The target was the twitching motility protein PilT from Burkholderiales: MTMILADTSVWVAHFRKSNPLFISLLTNDRILCHPLVLIELACGSPPSPRLRTISDVKRLQQATVATTEETLQFIEAHKLYESGCGAIDVSLLASTLLSENALIWTFDKHLESLASLLGISYNQQLH

The starting design was a minibinder of 67 residues: MNSFFLRLFRKLGKLVANRPKAKRIFDAKAREILRLIERGTPESDKKAARILVRTRRKVQAQLRAEQ

Backbone model:
């Protein structure tokens, strides 16, 4: 069963305008929560009641989280330095690779491009 | 030893343990991947990364085909 790590851009877009594909994935327990995505959502304006929304996201199945050392090794091996990616982006890519049967879904063009090069980009057209 | 690739390698092996077609894909590269991880040079790490990500992609494609 393919699992989907949705980045912050996907969550924020869904909060603004409900996404039927995202709802289907949530309902079928296909969405992974990553702690950095959860933290980013908490820094923003999730739907009211705010704490219930954060709690609901936190209760989803958890991604396998790459350690700092694993992420540094991943950056070097894939030359992700000077790539325009931030710390969260590279952490999500490394964690997606370590999460069994997982793909990453993002609306950020640069992150999606890197995910595609790694063979882990979620392609909505195949559903 | 590069802990990221060893962890990824172990997780892939576990994923395919009871899936004969996917396991064959993994096993075809497993010895080479482990040798490269053990060598641990910048060059061998880049090669291990490339092979391991490609192997993961093929395994996942095979598992999707079985659904």
């Amino acid at each position: 069963m393919t699992m989907i790590l949705a980045d912050t851009s996907v969550w924020v877009a869904h909060f603004r305008k409900s996404n039927p594909l995202f709802i289907s994935l949530l309902t079928n327990d296909r969405i992974l929560c990553h702690p950095l995505v959860l933290i980013e959502l908490a820094c923003g304006s999730p739907p009211s009641p705010r704490l219930r929304t954060i709690s609901d996201v936190k209760r989803l199945q958890q991604a396998t989280v790459a350690t700092t050392e694993e992420t540094l090794q991943f950056i070097e091996a894939h030359k992700l330095y000077e790539s325009g990616c931030g710390a969260i982006d590279v952490s999500l890519l490394a964690s997606t690779l370590l999460s069994e049967n997982a793909l990453i879904w993002t609306f950020d063009k640069h992150l999606e491009s890197l995910a595609s090069l790694l063979g882990i980009s979620y392609n909505q057209q195949l559903h | 030893m590069n802990s990221f690739f060893l962890r990824l390698f172990r997780k892939l092996g576990k994923l395919v343990a009871n899936r004969p077609k996917a396991k064959r894909i993994f096993d075809a590269k497993a010895r080479e991947i482990l040798r490269l991880i053990e060598r641990g040079t910048p060059e061998s790490d880049k090669k291990a990364a490339r092979i391991l990500v490609r192997t993961r992609r093929k395994v996942q494609a095979q598992l999707r085909a079985e659904q």

The site on the target comprised a helical stretch bearing E70, Q73, F74, A77 and H78, a second bearing A94, T96, L97 and L98, and the loop and strand from S99 to L103. Target residues L118 and G119 and the target's N-terminus lay nearby. All structures and outcomes were computed rather than measured, with each effect inferred by comparing predicted interfaces. Each trial edited the template, meaning the best design up to that point.

Trial 1 made the edit D45A in binder helix 3, and predicted affinity was essentially unchanged. Neither version could be placed reliably on the target, so there were no contacts to compare, and the starting design remained the template.

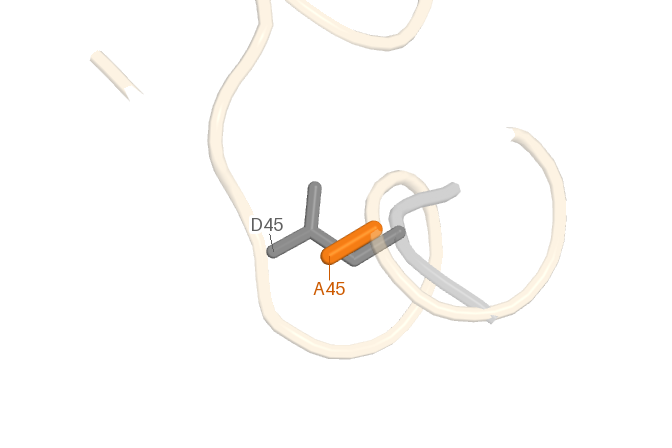
D45A, with no target residue near enough to draw; close-ups show the old side chain in gray, the new one in orange and target residues in blue. These views use one predicted model apiece and draw its polar contacts as dashes; the text counts only contacts that most of the models share.

Trial 2 introduced L8V in helix 1, and the modelled interface improved. The binder now adopted a defined position, with its V8 against target L97 and L98. Valine is hydrophobic like leucine but shorter, and it may have let the helix sit closer to this leucine pair. The variant became the template.

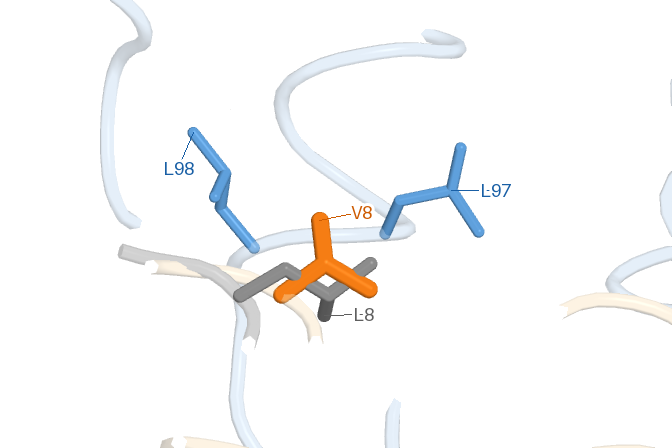
L8V with target L97 and L98.

Trial 3 combined K46Q+Q60I in helix 3 and was predicted to bind much more tightly. Binder K46 had touched target A77 and K79, bringing two positive charges together, whereas neutral Q46 kept the A77 contact without that repulsion. Binder Q60 had only grazed the surface, but I60 rested on target N101 and L103. Elsewhere, binder V53 reached target L97, and binder R56 gained hydrogen bonds to the target backbone at T96 and S99, while contacts with target I120 and S116 were lost. Either edit could have driven the gain, and both were carried forward.

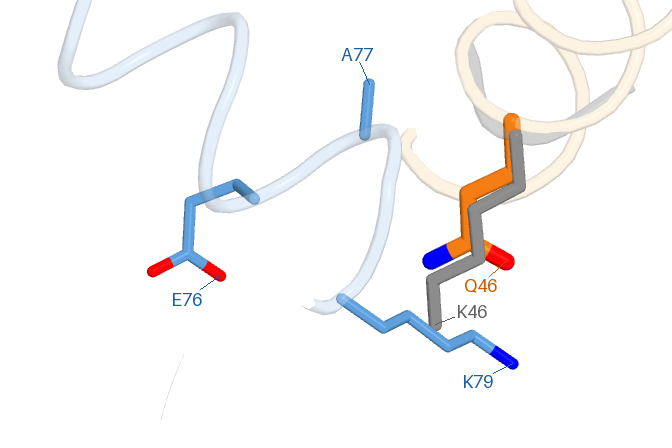
K46Q with target E76, A77 and K79.

In trial 4, I60L+Q67L decreased predicted affinity. Binder L60 kept target N101 but lost L103, and binder L67 gave up a faint contact with target M1 and T2. The hydrogen bond from binder R56 to the backbone of target L97 also disappeared. Isoleucine's branching may have fitted better, although the two edits were not separated. Neither was kept.

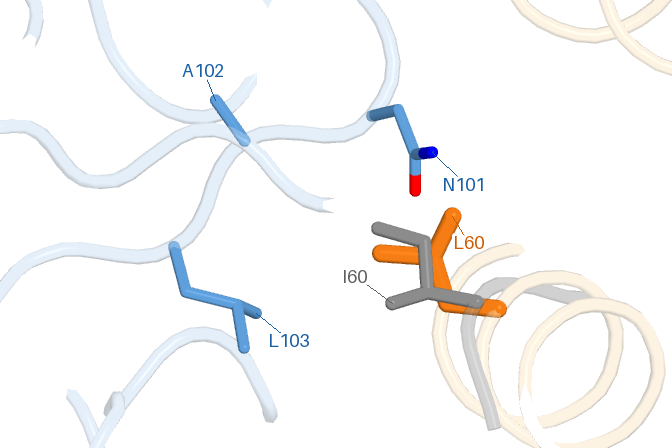
I60L with target N101, A102 and L103.

Trial 5 tested R56T alone, and the modelled interface deteriorated sharply. Binder R56 had lain against target L97 and hydrogen-bonded to the target backbone at T96, L97, S99 and A102. With threonine, no reliable binding position emerged. Arginine can donate hydrogen bonds to several carbonyl oxygens at once, an arrangement that a short hydroxyl side chain presumably could not reproduce.

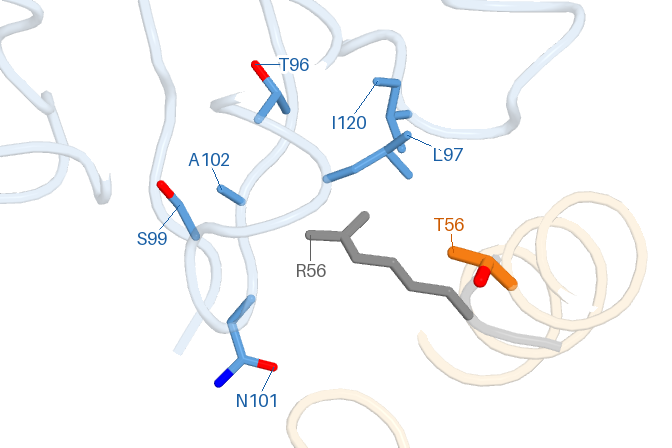
R56T with target T96, L97, S99 and A102.

Trial 6, F4Q+A49Q, underperformed badly in silico. Binder F4 had nestled among target E70, Q73, F74, A94, L97 and L98, and binder A49 had sat against target H78. The variant no longer docked convincingly. Removing an aromatic ring from a largely hydrophobic pocket was a plausible cause, but crowding at position 49 could have contributed.

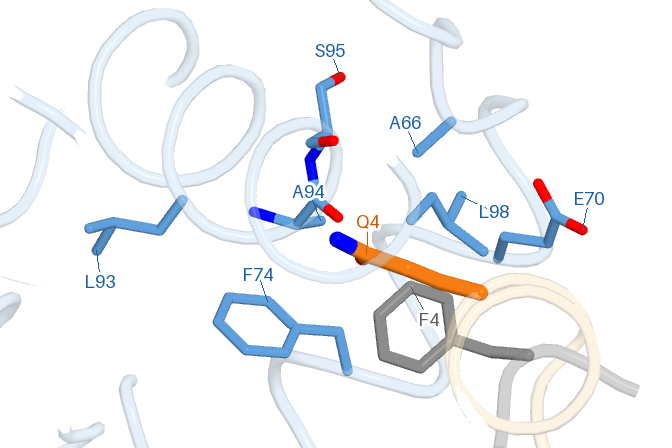
F4Q laid onto the template's pose, with target E70, F74, A94 and L98.

Trial 7 made the edit R57D, and the predicted effect was strongly negative. Binder R57 had rested on target G119, which D57 scarcely reached. So small a change in contact did not explain the size of the loss. Aspartate's negative charge or its low helix propensity may have been responsible.

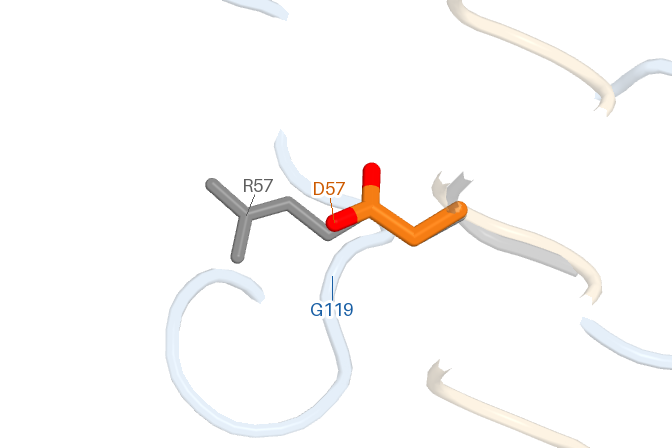
R57D with target G119.

With V53Q+I60V in trial 8, predicted affinity decreased steeply. In the template, binder V53 met target L97 and L118, and binder I60 met target N101 and L103. The variant lacked a dependable position on the target. One edit put a polar amide against two leucines and the other shortened a hydrophobic side chain, so either might have undermined the packing of helix 3.

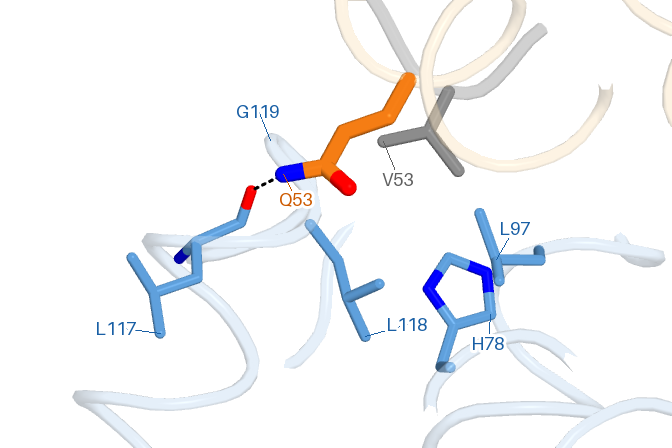
V53Q with target H78, L97 and L118.

Trial 9 paired R56M+Q67E and was predicted to bind far more weakly. Again the binder could not be placed with confidence. Methionine is long and flexible, but its side chain cannot donate the hydrogen bonds that R56 made to the target backbone. Since binder Q67 had only brushed target M1 and T2, and R56T alone had been damaging, position 56 was the likelier cause.

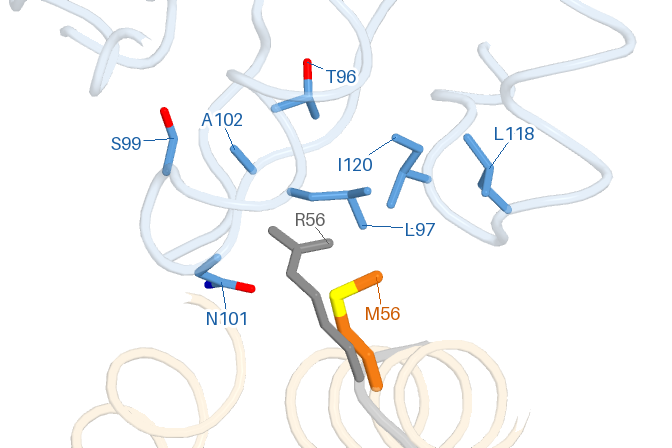
R56M with target T96, L97, S99 and A102.

Trial 10 made the edit R57A, and predicted affinity increased. Binder A57 touched target G119 just as arginine had, so the contacts offered no explanation. Taken with R57D, the result suggested that the position needed no long, positive side chain and suited a small, neutral, helix-favoring one. R57A entered the template.

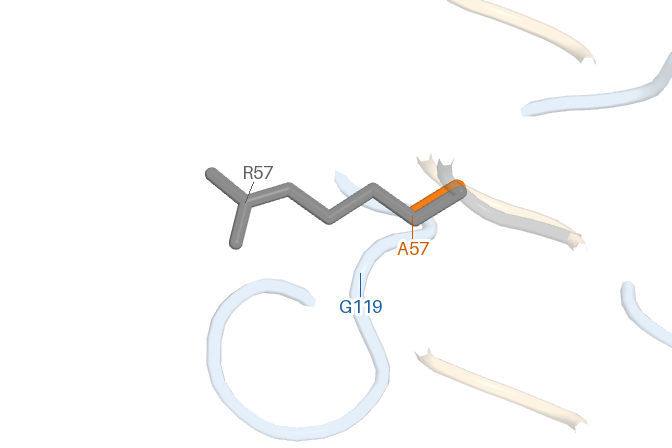
R57A with target G119.

In trial 11, F4R had a large negative predicted effect. Binder F4 had filled the pocket formed by target E70, F74, A94, L97 and L98, while its backbone hydrogen-bonded to target Q73. Arginine left the complex without a well-defined arrangement. This single edit isolated position 4 and implied that the pocket accommodated a charged group poorly, even with acidic E70 nearby.

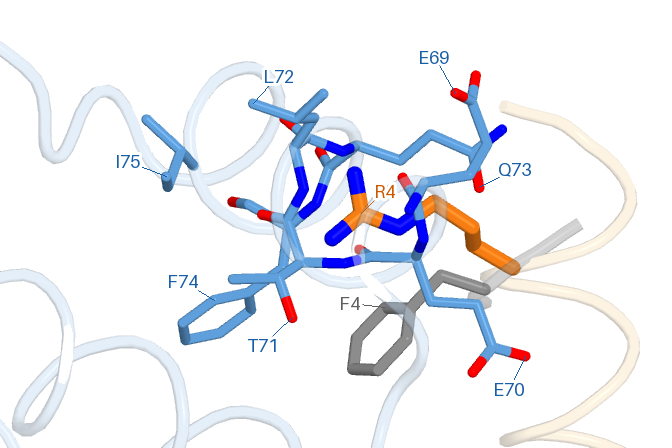
F4R laid onto the template's pose, with target E70, Q73 and F74.

Trial 12 introduced A49T+V53G, and the modelled interface deteriorated greatly. Binder T49 retained alanine's contact with target H78. Binder G53, however, lost valine's packing against target H78 and L97 and only skimmed L118, while binder Q46 parted from target A77. Glycine both removes hydrophobic surface and loosens helices, making it the more probable, though unproven, source of the loss.

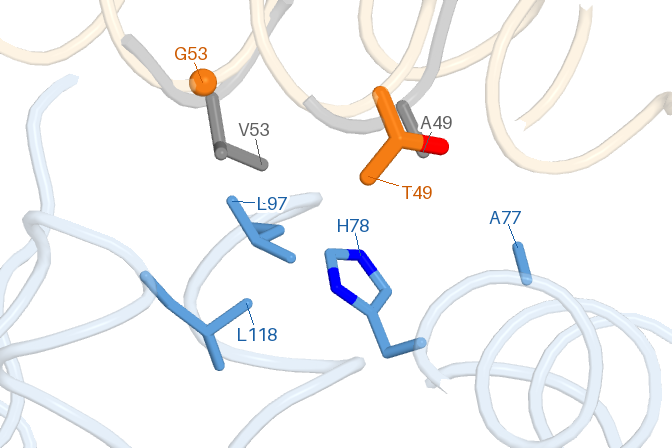
A49T+V53G with target A77, H78, L97 and L118.

Trial 13, S3A+A49D, underperformed the template in silico. Binder S3 had made side-chain and backbone hydrogen bonds with target Q73, and A3 kept neither. Binder D49 lost target H78 and hardly met A77, which also lost its contact with binder Q46. Both the missing hydrogen bonds and the new charge at a packing position could have mattered.

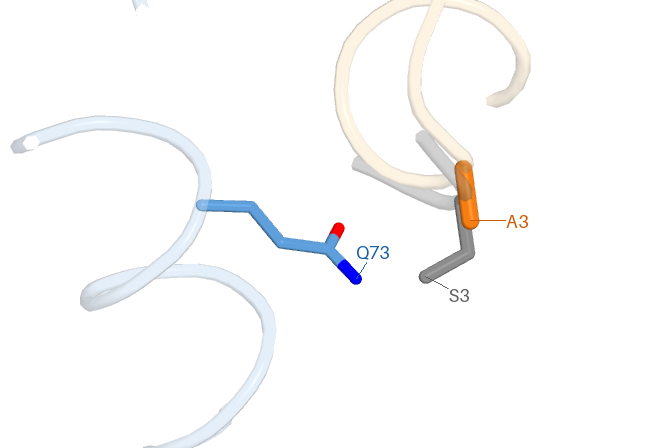
S3A with target Q73.

Trial 14 tested I60S alone, and the variant was predicted to bind much more weakly. Serine retained only a glancing contact with target N101 and none with L103, and binder R64 came away from target T2. Position 60 therefore appeared to need hydrophobic bulk that a small polar residue could not supply.

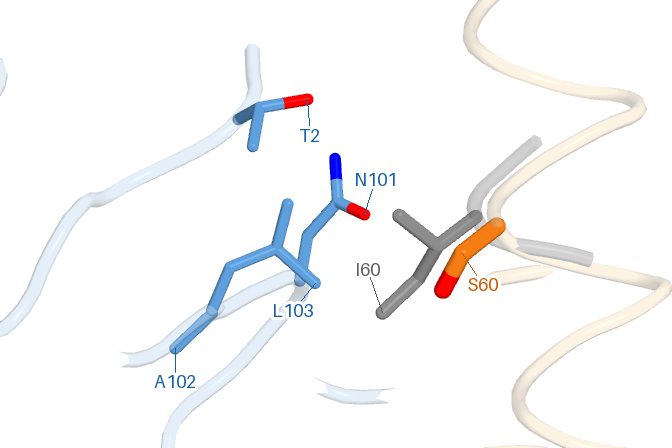
I60S with target T2, N101, A102 and L103.

For V53L+L63F in trial 15, the predicted effect was negative. Both larger residues gained contact: binder L53 added target L118 to H78 and L97, and binder F63 settled on target N101. However, binder Q46 lost target A77, binder A49 lost target H78, and binder R56 lost its hydrogen bond to target L97. The added bulk may have shifted helix 3, trading established contacts for local ones.

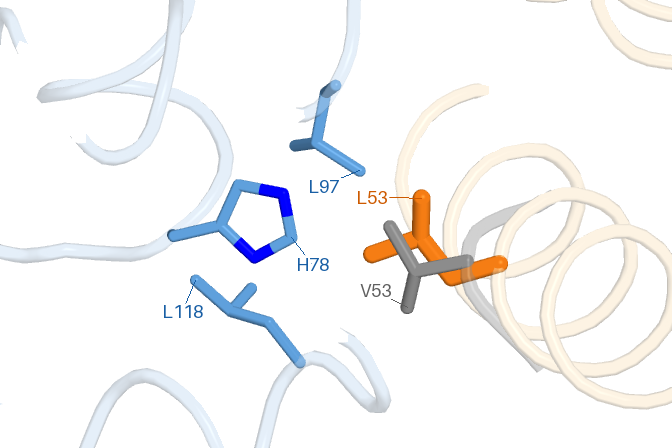
V53L with target H78, L97 and L118.

Trial 16 combined N2I+L15R, and predicted affinity decreased markedly. Binder R15 kept leucine's contacts with target E100 and N101 and added a salt bridge to E100. Binder I2, unlike asparagine, made no lasting contact with target Q73, and binder S3 lost its hydrogen bonds there, although binder F4 gained packing against that residue. Binder R64 also left target T2. The new salt bridge was evidently not enough to offset the other changes.

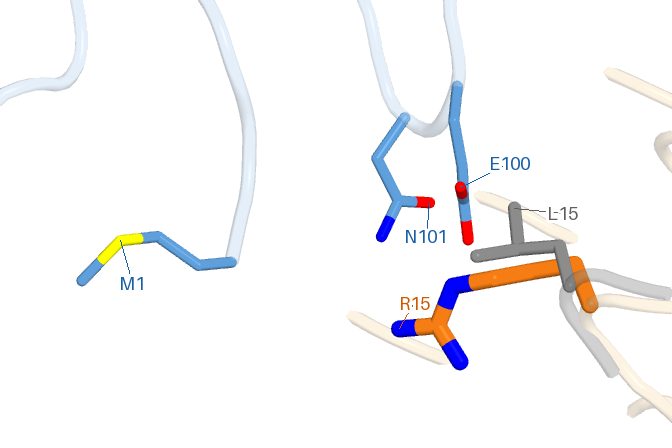
L15R with target M1, E100 and N101.

Trial 17, F5L+R64A, outperformed the template in silico. Binder L5 kept target A77 but gave up phenylalanine's contact with H78. Binder A64 only grazed target T2, where arginine had lain against T2 and L103. In exchange, binder Q46 reached target K79 and binder A49 reached target A77. Smaller side chains may have let helix 3 seat more closely, though neither edit could be credited alone. Both were carried forward.

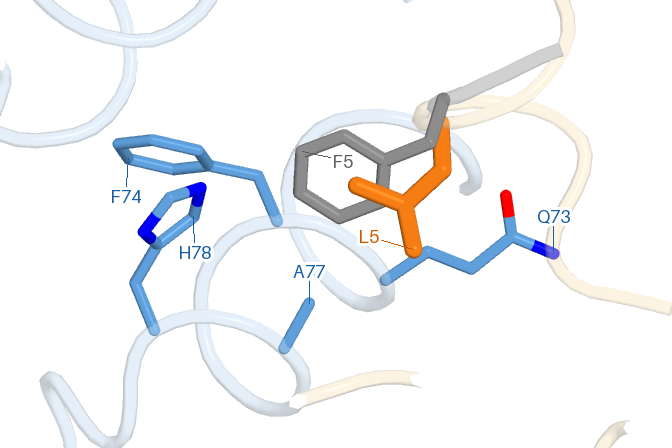
F5L with target Q73, F74, A77 and H78.

With L5A+R56V in trial 18, the modelled interface deteriorated severely. The edits removed the leucine that had touched target A77 and the arginine that had bonded to the target backbone at T96, S99 and A102, and no trustworthy docking remained. This agreed with the earlier replacements of R56, although L5A may have added to the loss.

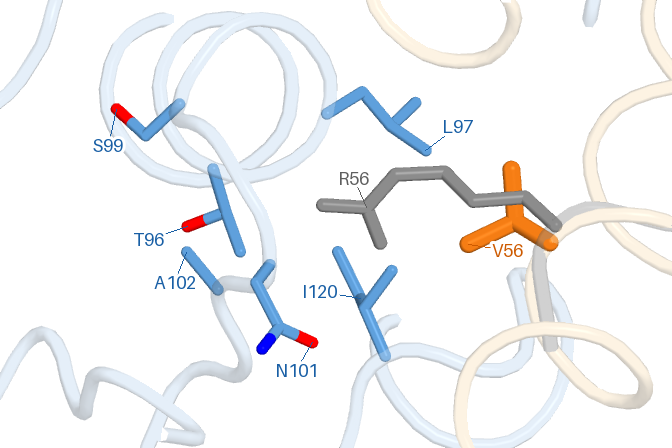
R56V laid onto the template's pose, with target T96, L97, S99 and A102.

Trial 19 made the edit S3Q, and the predicted effect was about neutral. Binder Q3 kept the backbone hydrogen bond with target Q73 but lost serine's side-chain bond. That bond thus seemed dispensable, and the decline in trial 13 more likely reflected the lost backbone bond or A49D. The template retained serine.

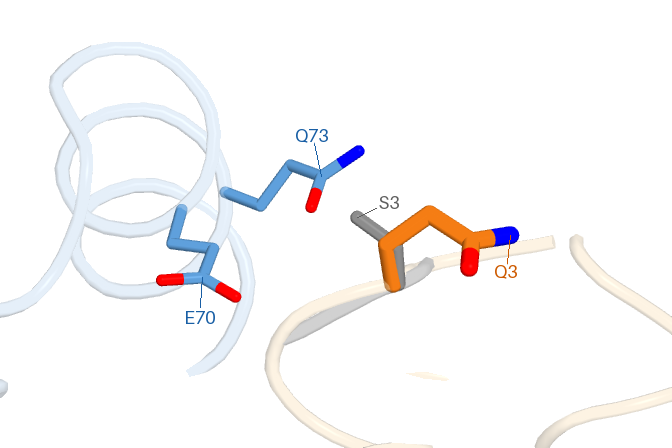
S3Q with target E70 and Q73.

The best design overall came from trial 17. It carried F5L+L8V+K46Q+R57A+Q60I+R64A and was predicted to bind far more tightly than the start, through a confidently modelled interface.

Its sequence was: MNSFLLRVFRKLGKLVANRPKAKRIFDAKAREILRLIERGTPESDQKAARILVRTRAKVIAQLAAEQ

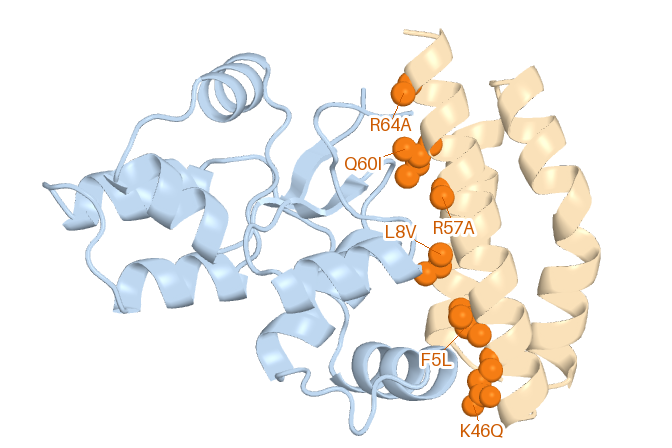
The whole final complex, with the target in pale blue, the binder in pale orange and the side chains that differ from the start as orange spheres.

Against this target, the predictions favored three main binder anchors, each supported by a single-edit trial. These were an aromatic F4 in the pocket around target F74, A94, L97 and L98, an R56 donating hydrogen bonds to the target backbone at T96, S99 and A102, and a branched hydrophobic I60 against target N101 and L103. Around them, compact side chains were preferred, with binder V8 on target L97 and L98 and binder A57 on target G119. Paired edits pointed less firmly to valine at binder position 53, alanine at 49 and 64, leucine at 5 and a neutral residue at 46, beside target K79. They also supported keeping the start of helix 1 hydrogen-bonded to target Q73.

The predictions disfavored every tested replacement of binder F4 or R56, as well as aspartate at 57 and serine at 60. Variants with larger polar residues at 49, or with glycine, glutamine or leucine at 53, also fared worse, though always alongside a second edit. Extra bulk or an added salt bridge brought no predicted gain in variants that lost existing contacts along the two binding helices.